Designing an antibody Fv against a thioredoxin

A tryptophan on a loop, just ahead of the active-site cysteines, is the landmark of this site on thioredoxin from Hoyosellaceae. The site also takes in neighbouring loops and a helical stretch where proline and alanine sit among acidic residues. The complexes described here are models, and every binding outcome is a prediction drawn from them, not a measurement.

Target sequence: MPAIAQVGNSDFWTKVRDSEAAAIVEFWGPWCGLCRAFTPTLEQFAEDNASQLHVFGVHVGNEPDIAAEYGVTSTPTTLVFHQGKVVRTMKGVRSRAELDAELAEFL

Starting Fv: VH: EVQLVQSGAELKKPGESLKISCKASGYDFTRRLIVWVRQMPGEGLEWMGSIYPRSSNTRYSLSFEGRVTFSVDKSTTTAYLQWSSLKVSDSAIYYCARFGKTEKGTTQLDPWGQGTLVTVSS VL: DIVMTQSPSSLSASVGDRVTITCRASQSIYNLLNWYQQKPGKAPKVLIYAATNLQSGIPSRFSGSGSGSHFTLTISSLQPEDFATYYCQENKQVNVVTFGQGTKVEIK

Predicted complex (target, then binder):
Amino acid sequence: MPAIAQVGNSDFWTKVRDSEAAAIVEFWGPWCGLCRAFTPTLEQFAEDNASQLHVFGVHVGNEPDIAAEYGVTSTPTTLVFHQGKVVRTMKGVRSRAELDAELAEFL
Amino acid sequence: EVQLVQSGAELKKPGESLKISCKASGYDFTRRLIVWVRQMPGEGLEWMGSIYPRSSNTRYSLSFEGRVTFSVDKSTTTAYLQWSSLKVSDSAIYYCARFGKTEKGTTQLDPWGQGTLVTVSS
Amino acid sequence: DIVMTQSPSSLSASVGDRVTITCRASQSIYNLLNWYQQKPGKAPKVLIYAATNLQSGIPSRFSGSGSGSHFTLTISSLQPEDFATYYCQENKQVNVVTFGQGTKVEIK
Repeated sequence: MPAIAQVGNSDFWTKVRDSEAAAIVEFWGPWCGLCRAFTPTLEQFAEDNASQLHVFGVHVGNEPDIAAEYGVTSTPTTLVFHQGKVVRTMKGVRSRAELDAELAEFL
Repeated sequence: EVQLVQSGAELKKPGESLKISCKASGYDFTRRLIVWVRQMPGEGLEWMGSIYPRSSNTRYSLSFEGRVTFSVDKSTTTAYLQWSSLKVSDSAIYYCARFGKTEKGTTQLDPWGQGTLVTVSS
Repeated sequence: DIVMTQSPSSLSASVGDRVTITCRASQSIYNLLNWYQQKPGKAPKVLIYAATNLQSGIPSRFSGSGSGSHFTLTISSLQPEDFATYYCQENKQVNVVTFGQGTKVEIK
């Protein structure tokens, strides 16, 4: 069963900011009930689209600096990076159909 | 050696402005949050808020939002805490501290600055 | 919002005593708890991180225990230099730091 790969201060820049493909980053914490509800959807989306884009997680309790860099103050928050820039911000839970629609241009 | 060195004690009158500093050295200043903490005389530690030097993104506690301003100067690796109009009730010791990452992947406030005593009296 | 409550607020003890300070969180904070010592006129310093881990350079008479919402700092044999105020601190909330109100350890 695939899990969303976690990134932190040591590898965020190379895996996310420097990525040529779009990188979807879920900011989450283990206390977050909405994150638990959303994660299965995001995992399936990641598995289905692994050849077109990357999906990562940032644990906001362990990585407060990365959360601060992008102004993240609540969870779940999902940022889409492309060419080193945030091109989408999704606060809260998204359905599979909503993910597909918002990210269609990167698929 | 990682250090935070704060500016010296201040004696001010109500209504005056003030900007105190926290000079960081020994680490990449842009990659760690700086936290500001107030300690009123005889009281405990109060988190005032945080600033991320790389982006200047801030988060203020509700008690301090609109009362103070945080800023940074990346070229001098210095964080600032600023009041536009001091009150007697602002008399306290003010600390800066860095969010440090532990070997367990958690965070802690390490190191702390030595504190800046601010006395506001007429 | 997370409330951190320390107990007791103060205590008097003698050199050599075993001292126990508790910290309760209003909800589970996992192991996201630190302990700090502050001596009069000095900045706080880290004693314990991630609930149970002793900071480098801190004497082994200090120990931390607990997880979830109940945490304990223990000083196995109080020394003269241990008379200070002790704070617990969490940062489970995104970029928020919450301190307990402090526990002052005084000479009896």

Binder residues are marked HC for the heavy chain or LC for the light chain, and unmarked residues belong to the target. Numbering runs sequentially along each chain. Each mutant is made from, and compared with, the best design so far, called the incumbent.

What happens on changing LC Ser28 to Lys and LC Lys92 to Ser? The mutant is predicted to bind better and becomes the incumbent. In CDR-L3, LC Lys92 lies against Trp31, and the serine keeps that contact while adding a backbone hydrogen bond to it. In CDR-L1, LC Lys28 only grazes Trp31, where the original serine has no lasting contact. Elsewhere, HC Tyr52 gains a hydrogen bond to Glu69. The new bonds may explain the gain, though this pair alone cannot show which mutation is responsible.

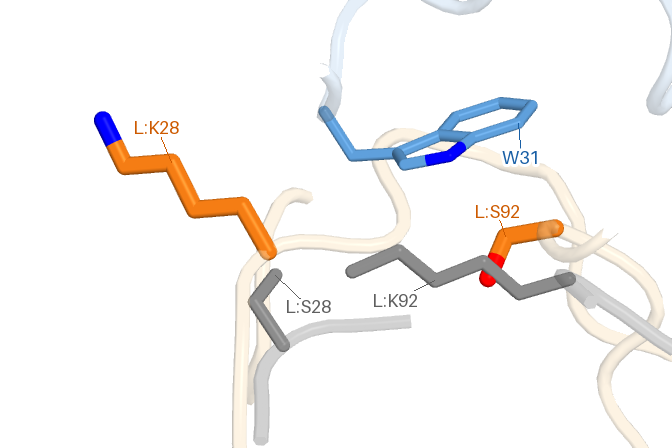
LC Lys92 to Ser and LC Ser28 to Lys beside Trp31, with old side chains in gray, new ones in orange and target residues in blue. Each close-up shows one of several predicted models, with close polar atoms joined by dashes; only those that persist from model to model count as bonds in the text.

What about HC Lys101 to Ile with LC Asn95 to Ser? Predicted affinity decreases sharply, and the incumbent stays. HC Lys101 in CDR-H3 forms a salt bridge with Glu63, while LC Asn95 in CDR-L3 rests on Pro64. The mutant cannot be placed reliably on the target, so its contacts are unknown. Isoleucine cannot pair with a carboxylate, which is a plausible cause, but the serine may share the blame.

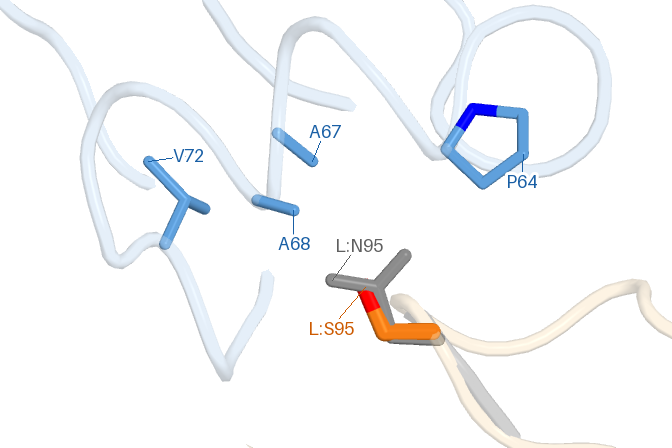
LC Asn95 to Ser near Pro64, Ala67, Ala68 and Val72.

How do HC Ser55 to Tyr and LC Asn91 to Ser fare? They are predicted to be tolerated, with no clear gain, and are not kept. HC Ser55 in CDR-H2 only brushes Ala68, whereas the tyrosine lies against Glu69 and hydrogen bonds to it. Either residue at LC position 91, in CDR-L3, makes marginal contact with Gly61. HC Arg54 gains packing against Glu69 while LC Asn95 loses its packing against Pro64, so gains and losses may cancel.

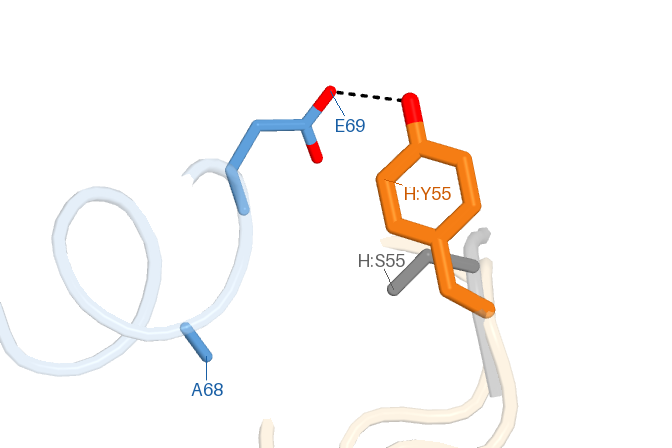
HC Ser55 to Tyr beside Ala68 and Glu69.

What follows from HC Tyr52 to Lys with HC Ser55 to Arg? This mutant is predicted to bind far worse and is dropped. In the incumbent's CDR-H2, HC Tyr52 spreads over Asp65, Ala68 and Glu69 and hydrogen bonds to Glu69, while HC Ser55 hardly reaches Ala68. Positive charges might seem suited to this acidic helix, yet no dependable binding arrangement emerges. Flexible charged chains may be a poor substitute for a flat ring.

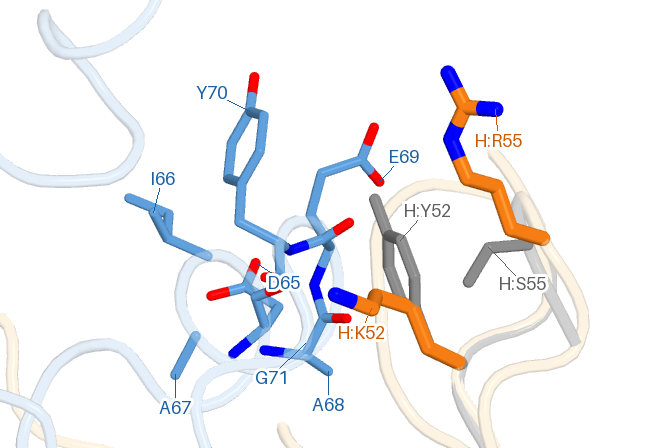
HC Tyr52 to Lys and HC Ser55 to Arg, overlaid on the earlier design's pose near Asp65, Ala68 and Glu69.

And LC Ser92 to Tyr with LC Val94 to Ile? The pair is predicted to be severely damaging, so the incumbent stands. LC Ser92 sits against Trp31 with its backbone hydrogen bond, and LC Val94 nestles against Val60 and Thr73. Both mutations add bulk to CDR-L3, and the mutant's position on the target becomes uncertain. Crowding is possible, but it cannot be pinned on either residue.

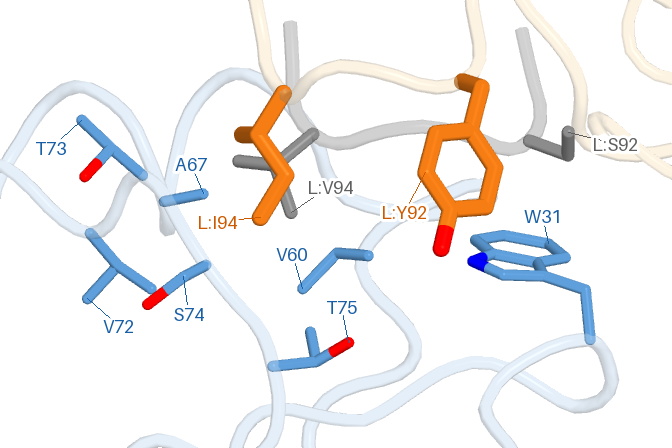
LC Ser92 to Tyr and LC Val94 to Ile near Trp31, Val60 and Thr73.

What is the effect of HC Leu33 to Ile with LC Ser92 to Leu? Predicted affinity decreases steeply, and neither is kept. HC Leu33 in CDR-H1 covers Pro64 and Ala68, the nonpolar part of the helix. Isoleucine branches closer to the backbone and may fit there differently, while leucine puts a larger, greasy group where LC Ser92 meets Trp31. The mutant yields no trustworthy complex to tell these possibilities apart.

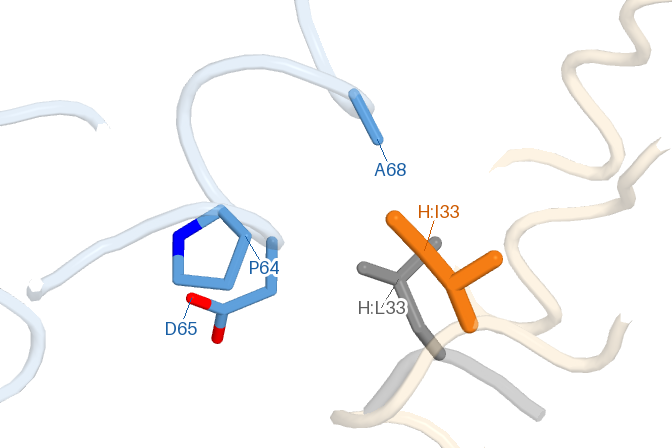
HC Leu33 to Ile beside Pro64, Asp65 and Ala68.

What does HC Arg59 to Ser do? It is predicted to be advantageous and is carried forward. This CDR-H2 arginine only skims Thr73, and the serine has no consistent target contact. HC Arg54 gains packing against Glu69, and LC Asn95 loses it against Pro64. These contacts do not readily explain the improvement. Perhaps a long, charged side chain with no acidic partner on the target is a burden at the rim.

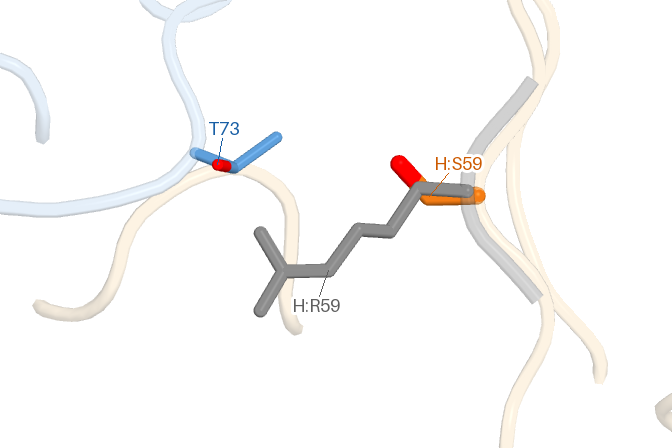
HC Arg59 to Ser near Thr73.

How does the design respond to LC Gln27 to Leu with LC Leu32 to Asn? Predicted affinity is about the same, and the incumbent remains. Both CDR-L1 positions gain contacts. LC Leu27 leans on Trp31, which the glutamine does not steadily reach, and LC Asn32 hydrogen bonds to His59 and Asn62, which the leucine only brushes. Meanwhile HC Thr107 shifts its hydrogen bond from the backbone of Gly61 to that of Asn62, and LC Tyr30 loses its bond to the Pro30 backbone. New polar contacts may merely repay the cost of shedding water.

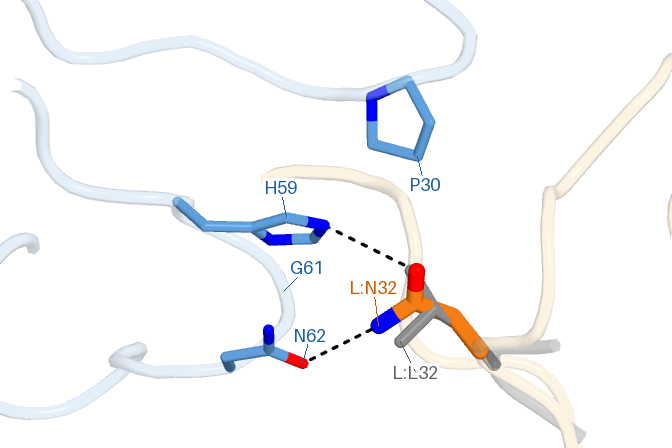
LC Leu32 to Asn among Pro30, His59, Gly61 and Asn62.

What comes of LC Tyr30 to Phe? It is predicted to bind about equally well and is not adopted. The CDR-L1 ring still lies against Pro30 and Trp31, but the hydrogen bond to the Pro30 backbone goes with the hydroxyl. That bond therefore seems to contribute little.

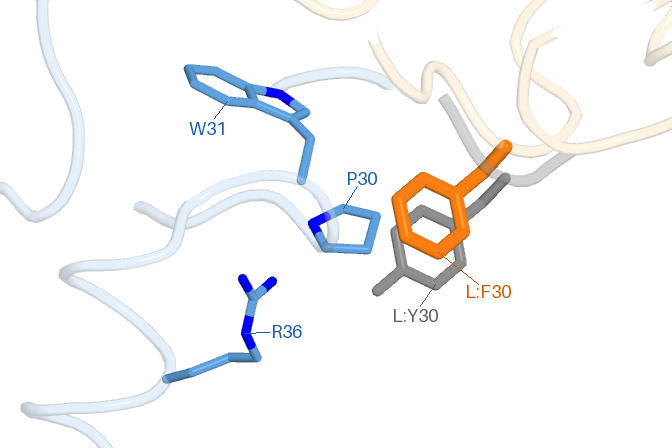
LC Tyr30 to Phe near Pro30, Trp31 and Arg36.

What about reverting LC Lys28 to Ser? Predicted affinity is essentially unchanged, and the incumbent keeps its lysine. Either side chain makes only glancing contact with Trp31. This suggests that the first mutant's gain comes mainly from LC Lys92 to Ser.

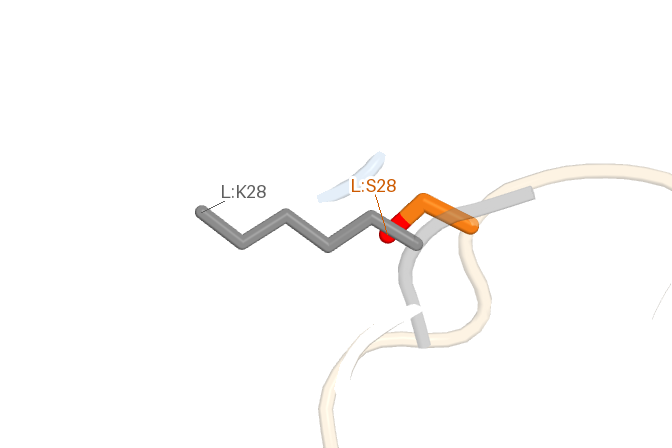
LC Lys28 to Ser, with no target residue near enough to be drawn.

How does LC Asn95 to Lys fare? The mutant is predicted to bind worse and is set aside. The asparagine lightly touches Pro64, Ala68 and Val72, whereas the longer lysine settles against Thr73. Nearby, LC Asn91 loses its hydrogen bond to the Gly61 backbone. The lysine may disturb the seating of CDR-L3 by more than its new contact is worth.

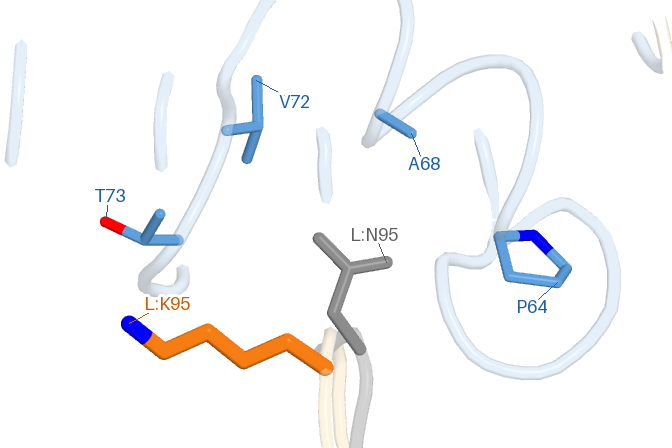
LC Asn95 to Lys near Pro64, Ala68, Val72 and Thr73.

What happens with HC Tyr52 to Lys on its own? It is predicted to be highly damaging, and the tyrosine stays. Without the ring across Asp65, Ala68 and Glu69, and its hydrogen bond to Glu69, the Fv finds no convincing placement. This mutation is thus enough to account for the earlier loss alongside HC Arg55. The helix appears to need a packing surface here more than an opposite charge.

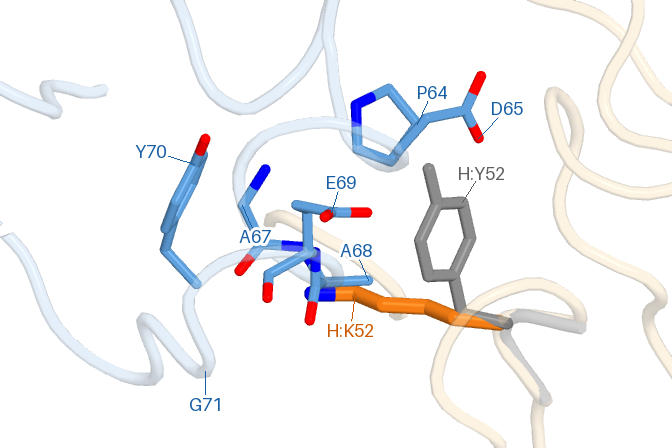
HC Tyr52 to Lys, overlaid on the earlier design's pose beside Asp65, Ala68 and Glu69.

What do HC Phe99 to Leu and LC Leu32 to His bring? The pair is predicted to be tolerated without benefit, so the incumbent holds. In CDR-H3, leucine covers Pro64 as phenylalanine does, suggesting that this contact need not be aromatic. LC His32 turns faint contacts into packing against Gly61 and a hydrogen bond to Asn62. Possibly offsetting that, HC Thr107 and LC Asn91 lose their bonds to the Gly61 backbone, and HC Thr107 no longer presses against Asn62.

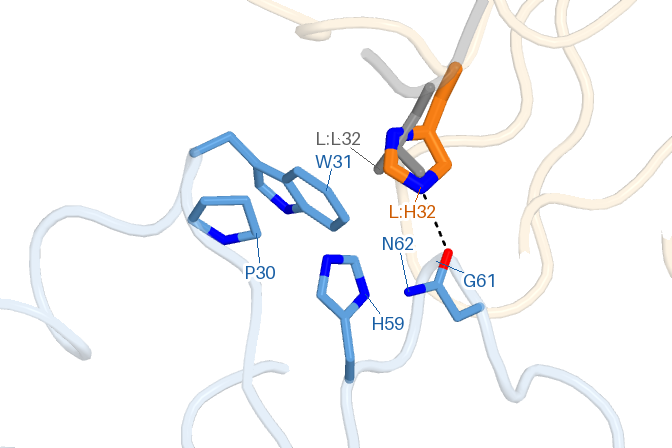
LC Leu32 to His near His59, Gly61 and Asn62.

And LC Ser92 to Asp with LC Gln93 to Phe? The mutant is predicted to bind much worse and is discarded. In the incumbent, LC Ser92 makes its backbone hydrogen bond to Trp31 and LC Gln93 just reaches the same residue. The mutant's modelled complex is too uncertain to read. A carboxylate beside the tryptophan could be costly to bury, or the new ring could reshape CDR-L3.

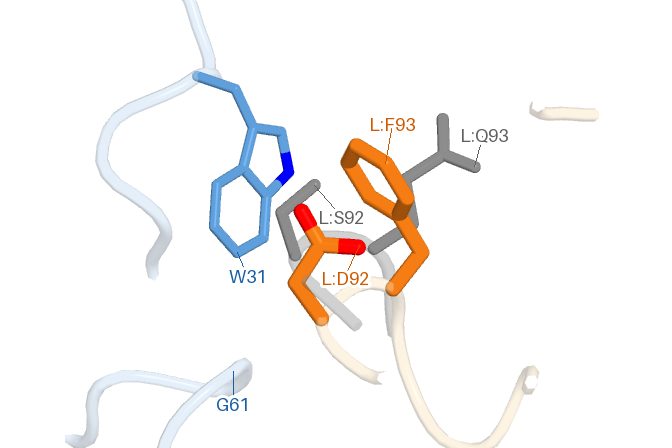
LC Ser92 to Asp and LC Gln93 to Phe near Trp31 and Gly61.

What results from HC Lys104 to Ala with LC Tyr30 to Glu? Predicted affinity increases, and both are kept. LC Glu30 stays against Pro30 and hydrogen bonds to His59, giving up the tyrosine's contact with Trp31 and its bond to the Pro30 backbone. Around it, framework residue LC Ile2 now meets Trp31, LC Leu32 meets Gly61 and LC Ser92 meets Pro30, although HC Thr107 loses its packing against Asn62. HC position 104, in CDR-H3, has no stable target contact before or after. A closer light-chain fit is a plausible explanation, but the alanine could contribute indirectly.

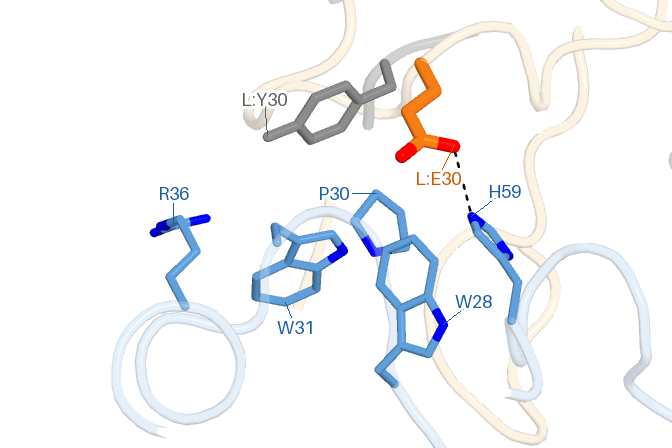
LC Tyr30 to Glu among Trp28, Pro30, Trp31, Arg36 and His59.

Which design is best overall? It combines HC Arg59 to Ser, HC Lys104 to Ala, LC Ser28 to Lys, LC Tyr30 to Glu and LC Lys92 to Ser. It is predicted to bind far better than the starting Fv, and its interface is modelled with confidence.

Final Fv: VH: EVQLVQSGAELKKPGESLKISCKASGYDFTRRLIVWVRQMPGEGLEWMGSIYPRSSNTSYSLSFEGRVTFSVDKSTTTAYLQWSSLKVSDSAIYYCARFGKTEAGTTQLDPWGQGTLVTVSS VL: DIVMTQSPSSLSASVGDRVTITCRASQKIENLLNWYQQKPGKAPKVLIYAATNLQSGIPSRFSGSGSGSHFTLTISSLQPEDFATYYCQENSQVNVVTFGQGTKVEIK

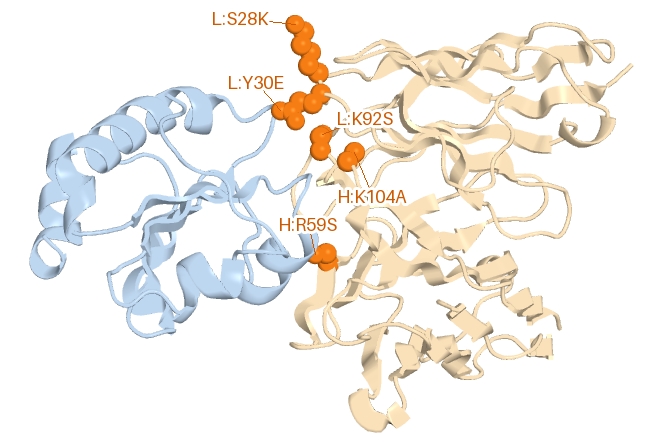
The whole final complex, with the target in pale blue, the binder in pale orange and side chains that differ from the start as orange spheres.

So what does this target want from a binder? Along the helix, the predictions favor an aromatic ring at HC position 52 and nonpolar cover for Pro64, supplied by HC Leu33 and by phenylalanine or leucine at HC position 99. Around these, HC Arg32, HC Arg54 and HC Lys101 pair with Asp65, Glu69 and Glu63, respectively. At the tryptophan loop they favor a small serine at LC position 92 and, in company with HC Ala104, a glutamate at LC position 30 that reaches His59. Between these regions, LC Val94 fits against Val60 and Thr73, while HC Thr107, LC Asn91 and LC Asn95 hydrogen bond to the target backbone. At HC position 59, serine is preferred to arginine.

The predictions argue against lysine at HC position 52 or LC position 95, however acidic the site looks. They also suggest caution with tyrosine, leucine or aspartate at LC position 92 and with removing HC Lys101, though each is seen only alongside another mutation. Extra hydrogen bonds from HC position 55 or LC position 32 bring no predicted gain in the pairs tried, where other contacts are lost in exchange.